# Editing a minibinder against a CHRD domain-containing protein

The target was a CHRD domain-containing protein from Hyphomicrobiales.

Target sequence: MNKTVIAVFALGAVAFTGSASAEKLKATLDAKSEVPATTSSGTGTADLDYDAASKKLSWKLSYSGLSGPATAAHFHGPAETGKNAGVAVPIPGAANSPVEGSATLTDAQASDLLAGKLYVNIHTAANPGGEIRGQVTK

Starting binder sequence: MIENLSPYEREFAEEFYRWYKAMKESGKGDVDESILEKIYEIFKEEFKNFDDFKIDLEDVKEYIKEKLQ

All structures and binding outcomes described here were computed, and none was measured in an experiment.

## Step 1: Y8E and E15Q

With Y8E and E15Q in its first helix, the binder was predicted to bind far more weakly than the starting design, which remained the reference. Tyr8 had rested on target Pro90, whereas Glu8 found no steady partner. Gln15 kept the glutamate's contact with target Ala72 and hydrogen bond to His74, but stopped packing against that histidine. Either edit could have been responsible.

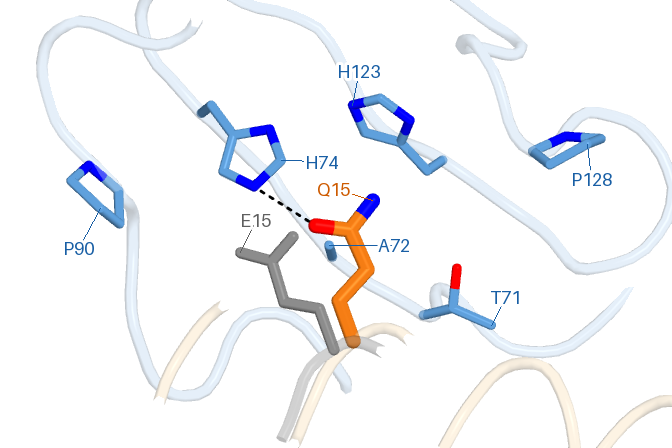
E15Q, with the old side chain in gray, the new one in orange, and target residues including Ala72 and His74 in blue. Here and below, any dashes link polar atoms that lie close in one sampled model; the description keeps to bonds found in a majority of the models.

## Step 2: R18N

R18N, also in the first helix, left predicted affinity about the same and was not kept. The shorter asparagine still touched target Thr71 but lost the arginine's hydrogen bond to its backbone. That bond may have mattered little, or new packing between binder Trp19 and the same threonine may have compensated.

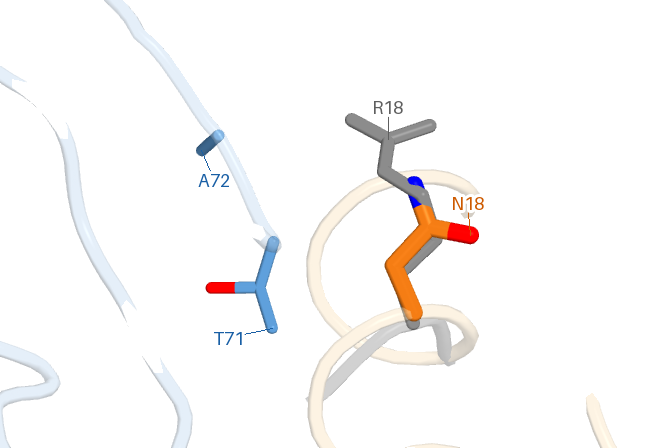
R18N beside target Thr71 and Ala72.

## Step 3: I39D and E46Q

The second-helix edits I39D and E46Q had a large negative predicted effect and were dropped. Ile39 had packed against target Pro128, while the charged Asp39 made no lasting contact. Gln46 preserved the main-chain hydrogen bond with target Val87, but binder Asn49 lost its bond to the target's Gly77 backbone. Lost nonpolar packing was a plausible cause, though neither edit was tested alone.

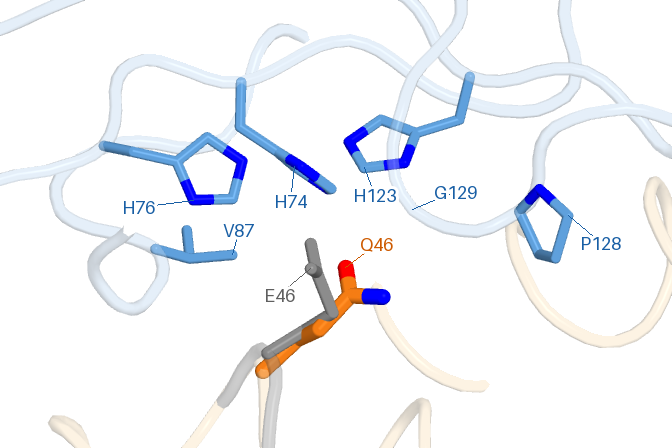
E46Q with target residues including His76, Val87 and His123.

## Step 4: E11I

E11I, in the first helix, raised predicted affinity, and this design became the reference. Both side chains lay against target Pro90, so no new contact explained the gain. A branched hydrocarbon probably suited the nonpolar proline ring better than glutamate, whose charge is costly to shield from water.

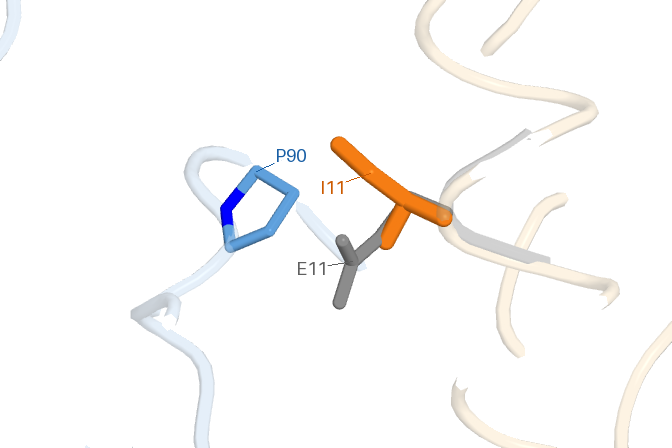
E11I next to target Pro90.

## Step 5: I39P

After I39P, predicted affinity was far lower, and the reference stood. Position 39 lost its contact with target Pro128, which binder Phe43 now touched. In the binder's loop, Lys48 left target Gly86, and Asn49 lost hydrogen bonds to the target backbone at Gly77 and Gly86. Proline lacks an amide hydrogen, so it may have distorted the second helix and shifted the loop beyond it.

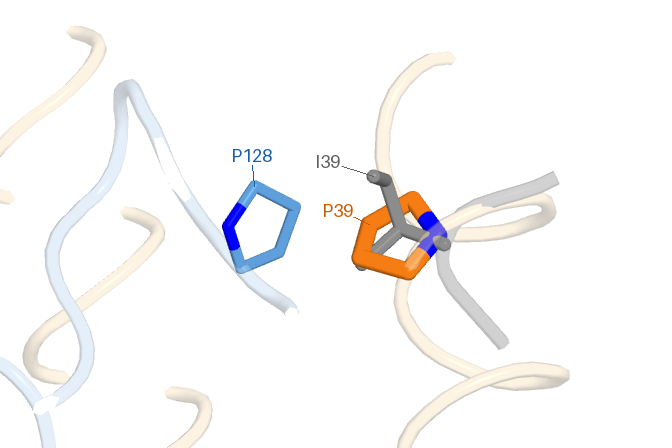
I39P with target Pro128.

## Step 6: I42F and D56T

The design carrying I42F and D56T was predicted to bind more tightly, and both edits joined E11I in the reference. In the second helix, Phe42 extended the isoleucine's contact with target Pro128 to Gly129, and binder Phe50 newly reached target Pro90. Meanwhile the binder gave up Trp19's hydrogen bond to the target's Ala125 backbone, and the packing of Ile39 and Lys48 against target Pro128 and Gly86, respectively.

A broad ring covering a proline-glycine loop would explain the gain. Binder loop position 56 had no stable target contact before or after, but an indirect contribution could not be excluded.

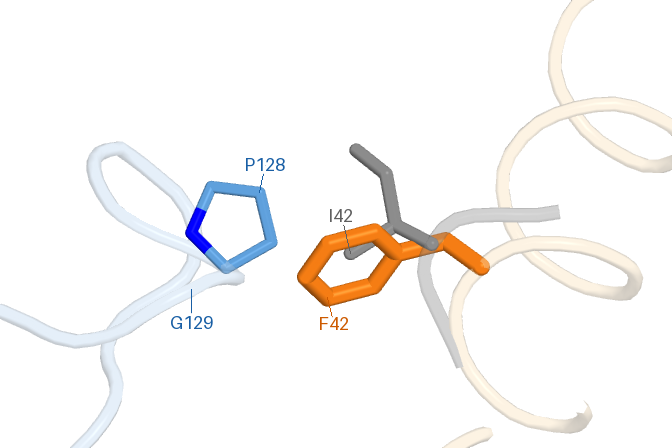
I42F beside target Pro128 and Gly129.

## Step 7: E46K

The predicted effect of E46K was negative, so Glu46 stayed. Lysine retained the main-chain bond with target Val87, packed against His123, and added hydrogen bonds to that histidine and the target's Pro128 backbone. These contacts did not explain the decline; perhaps they failed to repay the cost of confining a flexible, charged side chain.

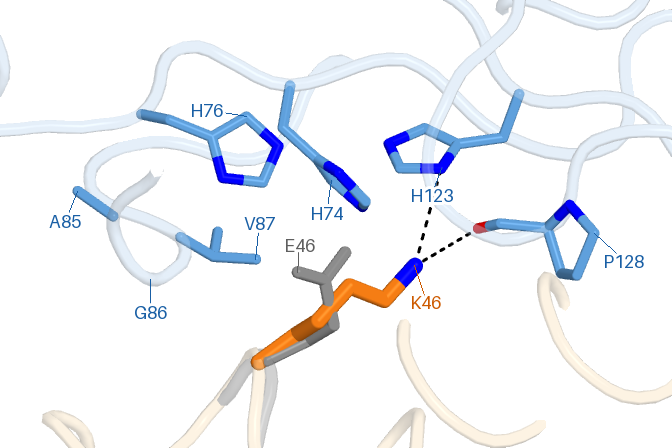
E46K among target residues including Val87, His123 and Pro128.

## Step 8: Y8F and A22L

Together, Y8F and A22L in the first helix gave much lower predicted affinity and were discarded. Phe8 kept the tyrosine's contact with target Pro90. Ala22 had only grazed target Thr71 and Ala125, whereas Leu22 reached Pro69. Binder Arg18 and Asn49 gained hydrogen bonds to the target backbone, but Trp19 left target Thr71 and Phe50 left target Pro90. The bulkier leucine may have shifted the binder, although the missing tyrosine hydroxyl could also have mattered.

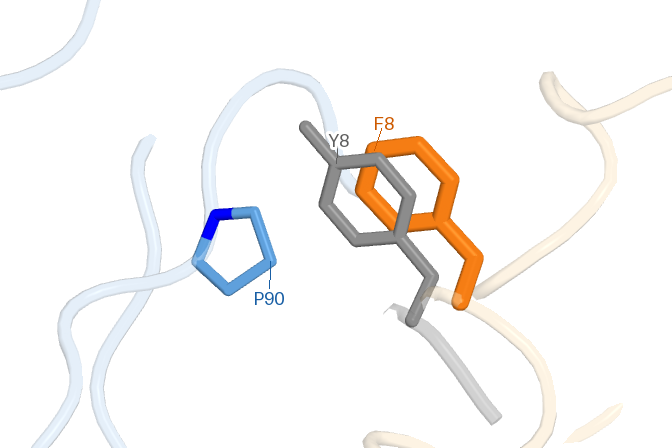
Y8F next to target Pro90.

## Step 9: F50L

F50L, in the binder's loop, made little difference to predicted affinity and was not adopted. Leucine kept the ring's contacts with target Val87 and Pro90 and added Ala88, while binder Asn49 lost its hydrogen bond to the Val87 backbone. This nonpolar patch apparently did not require an aromatic partner.

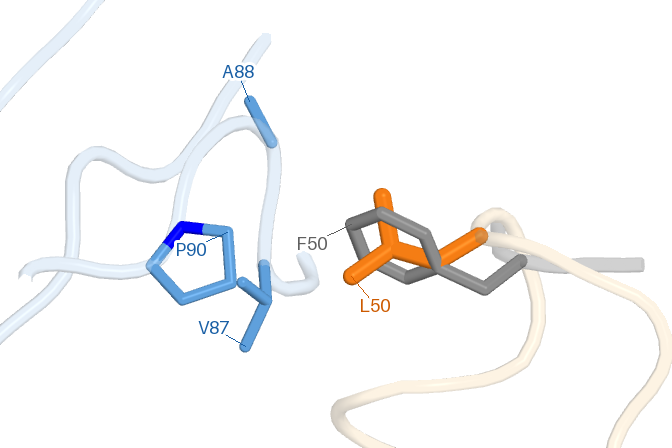
F50L with target Val87, Ala88 and Pro90.

## Step 10: E15F and F47I

Combining E15F with F47I had a strongly negative predicted effect, leaving the reference unchanged. Glu15 had engaged target Ala72 and His74, and Phe47, in the second helix, had rested on target Val87. The variant could not be placed reliably, so its contacts were unknown. Phenylalanine cannot supply the glutamate's hydrogen bond, but F47I may have shared the blame.

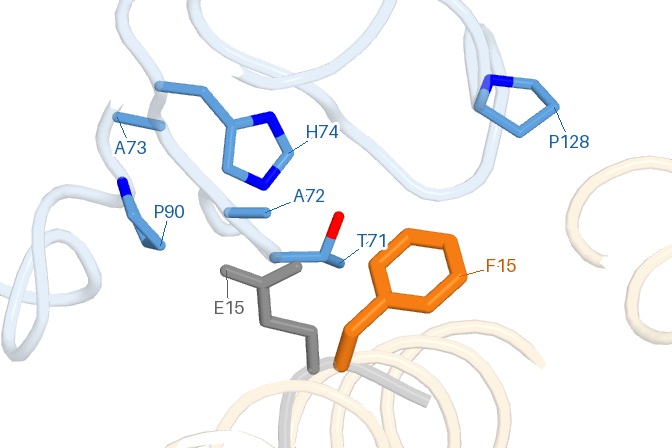
E15F, with the variant laid onto the earlier design's pose, near target Thr71, Ala72 and His74.

## Step 11: E46Y and F50W

With E46Y and F50W, the design was predicted to bind far more weakly, and neither edit was retained. Tyr46 kept the main-chain bond with target Val87 and added packing against His76. Trp50 exchanged packing on target Val87 and Pro90 for Ala88, and hydrogen-bonded to the Val87 backbone as binder Asn49 ceased to. The larger side chains may have crowded this stretch of the target.

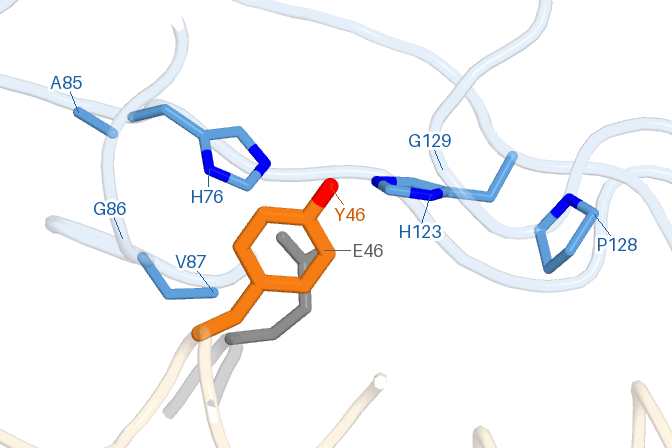
E46Y with target residues including His76 and Val87.

## Step 12: E15N

E15N alone sent predicted affinity far below the reference and was rejected. Where Glu15 had met target Ala72 and His74, the asparagine variant yielded no trustworthy binding arrangement. Being both shorter and neutral, asparagine was probably a poor partner for the histidine.

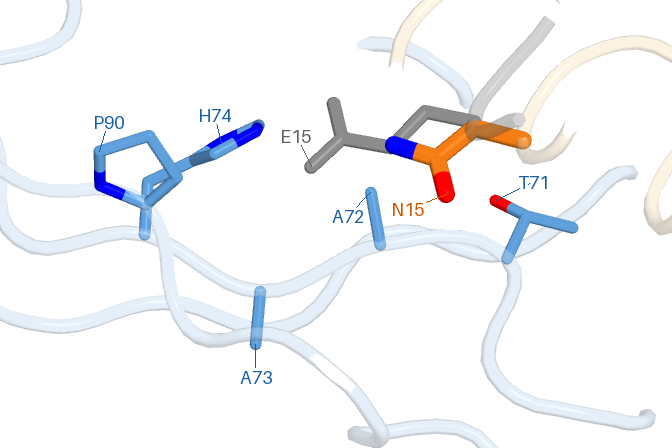
E15N with target residues including Ala72, Ala73 and His74.

## Step 13: K48F

For the loop edit K48F, the predicted effect was roughly neutral, and the reference kept its lysine. Lys48 had only brushed target Gly86, while Phe48 settled against it. That extra packing seemed to be worth little.

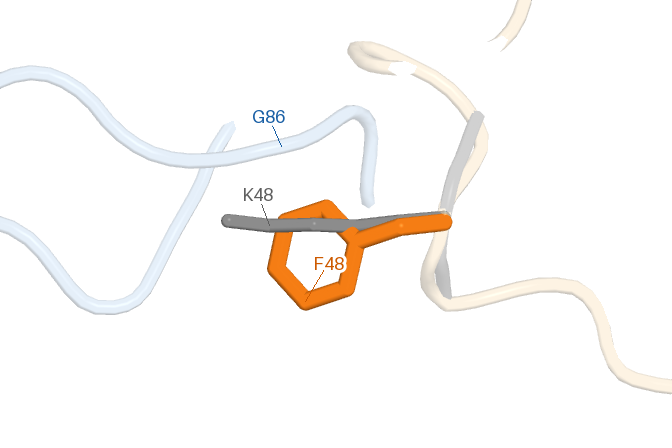
K48F beside target Gly86.

## Step 14: E15D

E15D lowered predicted affinity and was set aside. Aspartate preserved the charge, the contact with target Ala72 and the hydrogen bond to His74, but not the packing against that ring. Binder Ile39 regained target Pro128, while Phe50 lost target Pro90. With a side chain one methylene shorter, the binder may have had to move to keep the hydrogen bond.

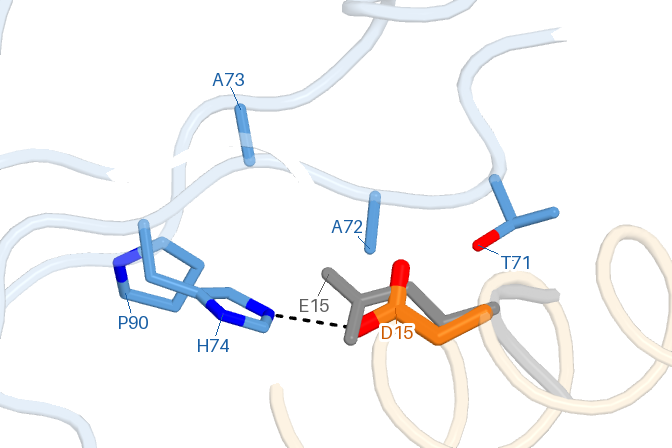
E15D near target Ala72, His74 and Pro90.

## Step 15: I11M

The I11M variant was predicted to bind more weakly, so Ile11 remained. Both residues packed against target Pro90, leaving no change in contacts to account for the result. Methionine is more flexible and may have paid more to hold the same position.

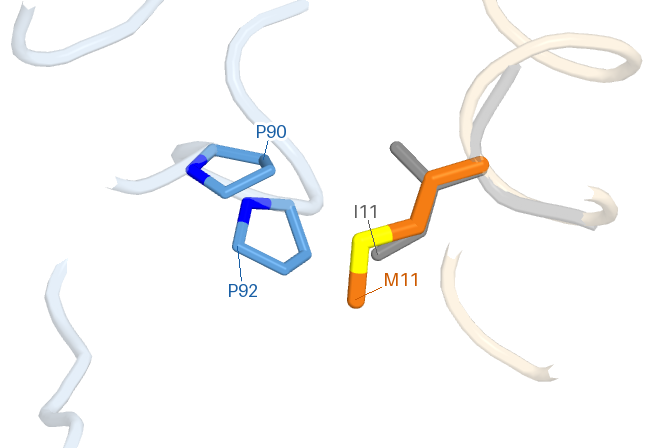
I11M with target Pro90 and Pro92.

## Step 16: W19S and F50I

Predicted affinity was lower with W19S and F50I, and neither was carried forward. Trp19, in the first helix, had spanned target Thr71 and Ala125, but serine scarcely reached Thr71. Ile50 only skimmed target Val87 and Ala88, where phenylalanine had covered Val87 and Pro90. Binder Met23 also left target Ala125, and binder Asn49 lost its bond to the Val87 backbone. Thinner packing at either site could have caused the drop.

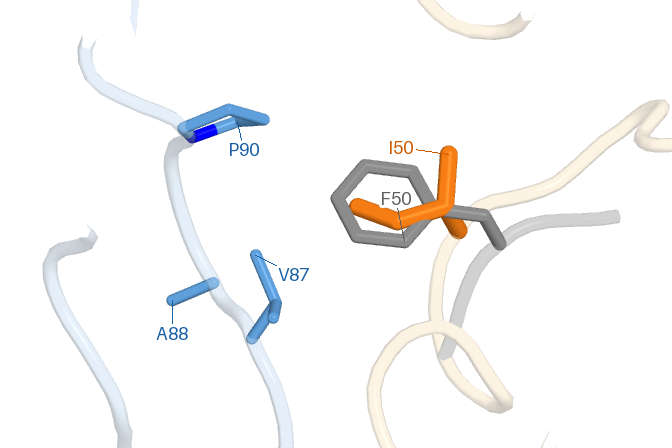
F50I beside target Val87, Ala88 and Pro90.

## Step 17: E46F

E46F had a negative predicted effect and was not kept. The main-chain bond with target Val87 survived, and the ring added contacts with target His76, His123 and Gly129. Binder Phe43 gained target Pro128, but Asn49 lost its bond to target Val87 and Phe50 came off target Pro90. Accommodating the ring may have disturbed the binder's neighbouring loop.

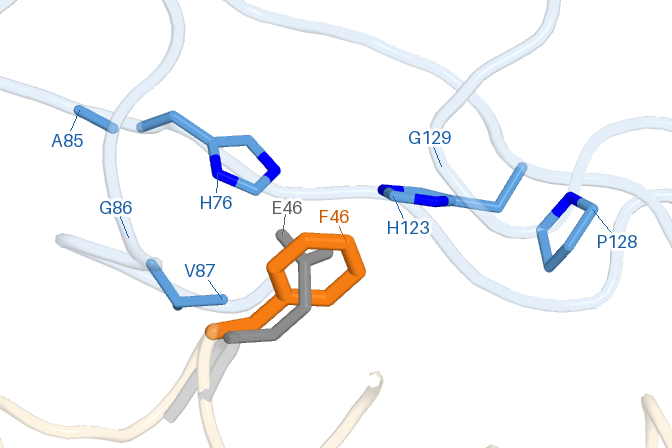
E46F among target residues including His76, Val87, His123 and Gly129.

## The final design

The best design was the reference from step 6. It carried E11I, I42F and D56T, and was predicted to bind far more tightly than the start, with a confidently modelled interface.

Final binder sequence: MIENLSPYERIFAEEFYRWYKAMKESGKGDVDESILEKIYEFFKEEFKNFDDFKITLEDVKEYIKEKLQ

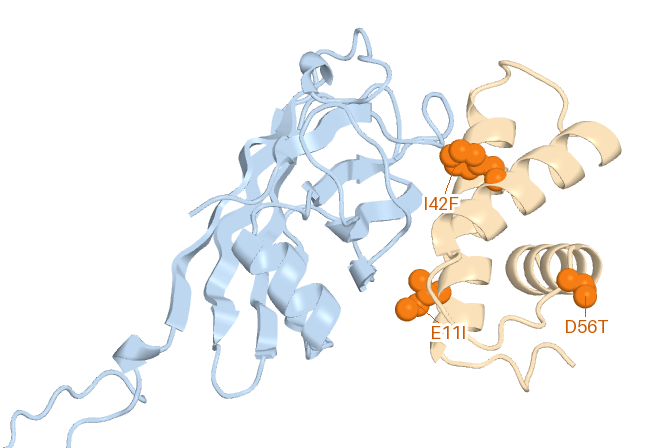
The whole final complex, with the target in pale blue, the binder in pale orange, and side chains that differ from the start as orange spheres.

## What this target wants from a binder

The predictions favored glutamate at binder position 15, apparently for both its reach and its charge opposite target His74. Around it they favored nonpolar packing: binder Tyr8 and Ile11 on target Pro90, Trp19 and Met23 on target Ala125, Phe42 on target Pro128 and Gly129, and Phe47 and Phe50 on target Val87. Isoleucine outperformed glutamate and methionine at 11, and leucine served about as well as phenylalanine at 50. Support for the rest came from paired edits or contacts alone.

Binder position 46 held target Val87 through its main chain, and no replacement tried improved on glutamate, while the edits at 18 and 48 changed little. The predictions argued against shortening Glu15, putting proline at 39 in the second helix, or placing lysine or an aromatic ring at 46, where added contacts came with lower predicted affinity.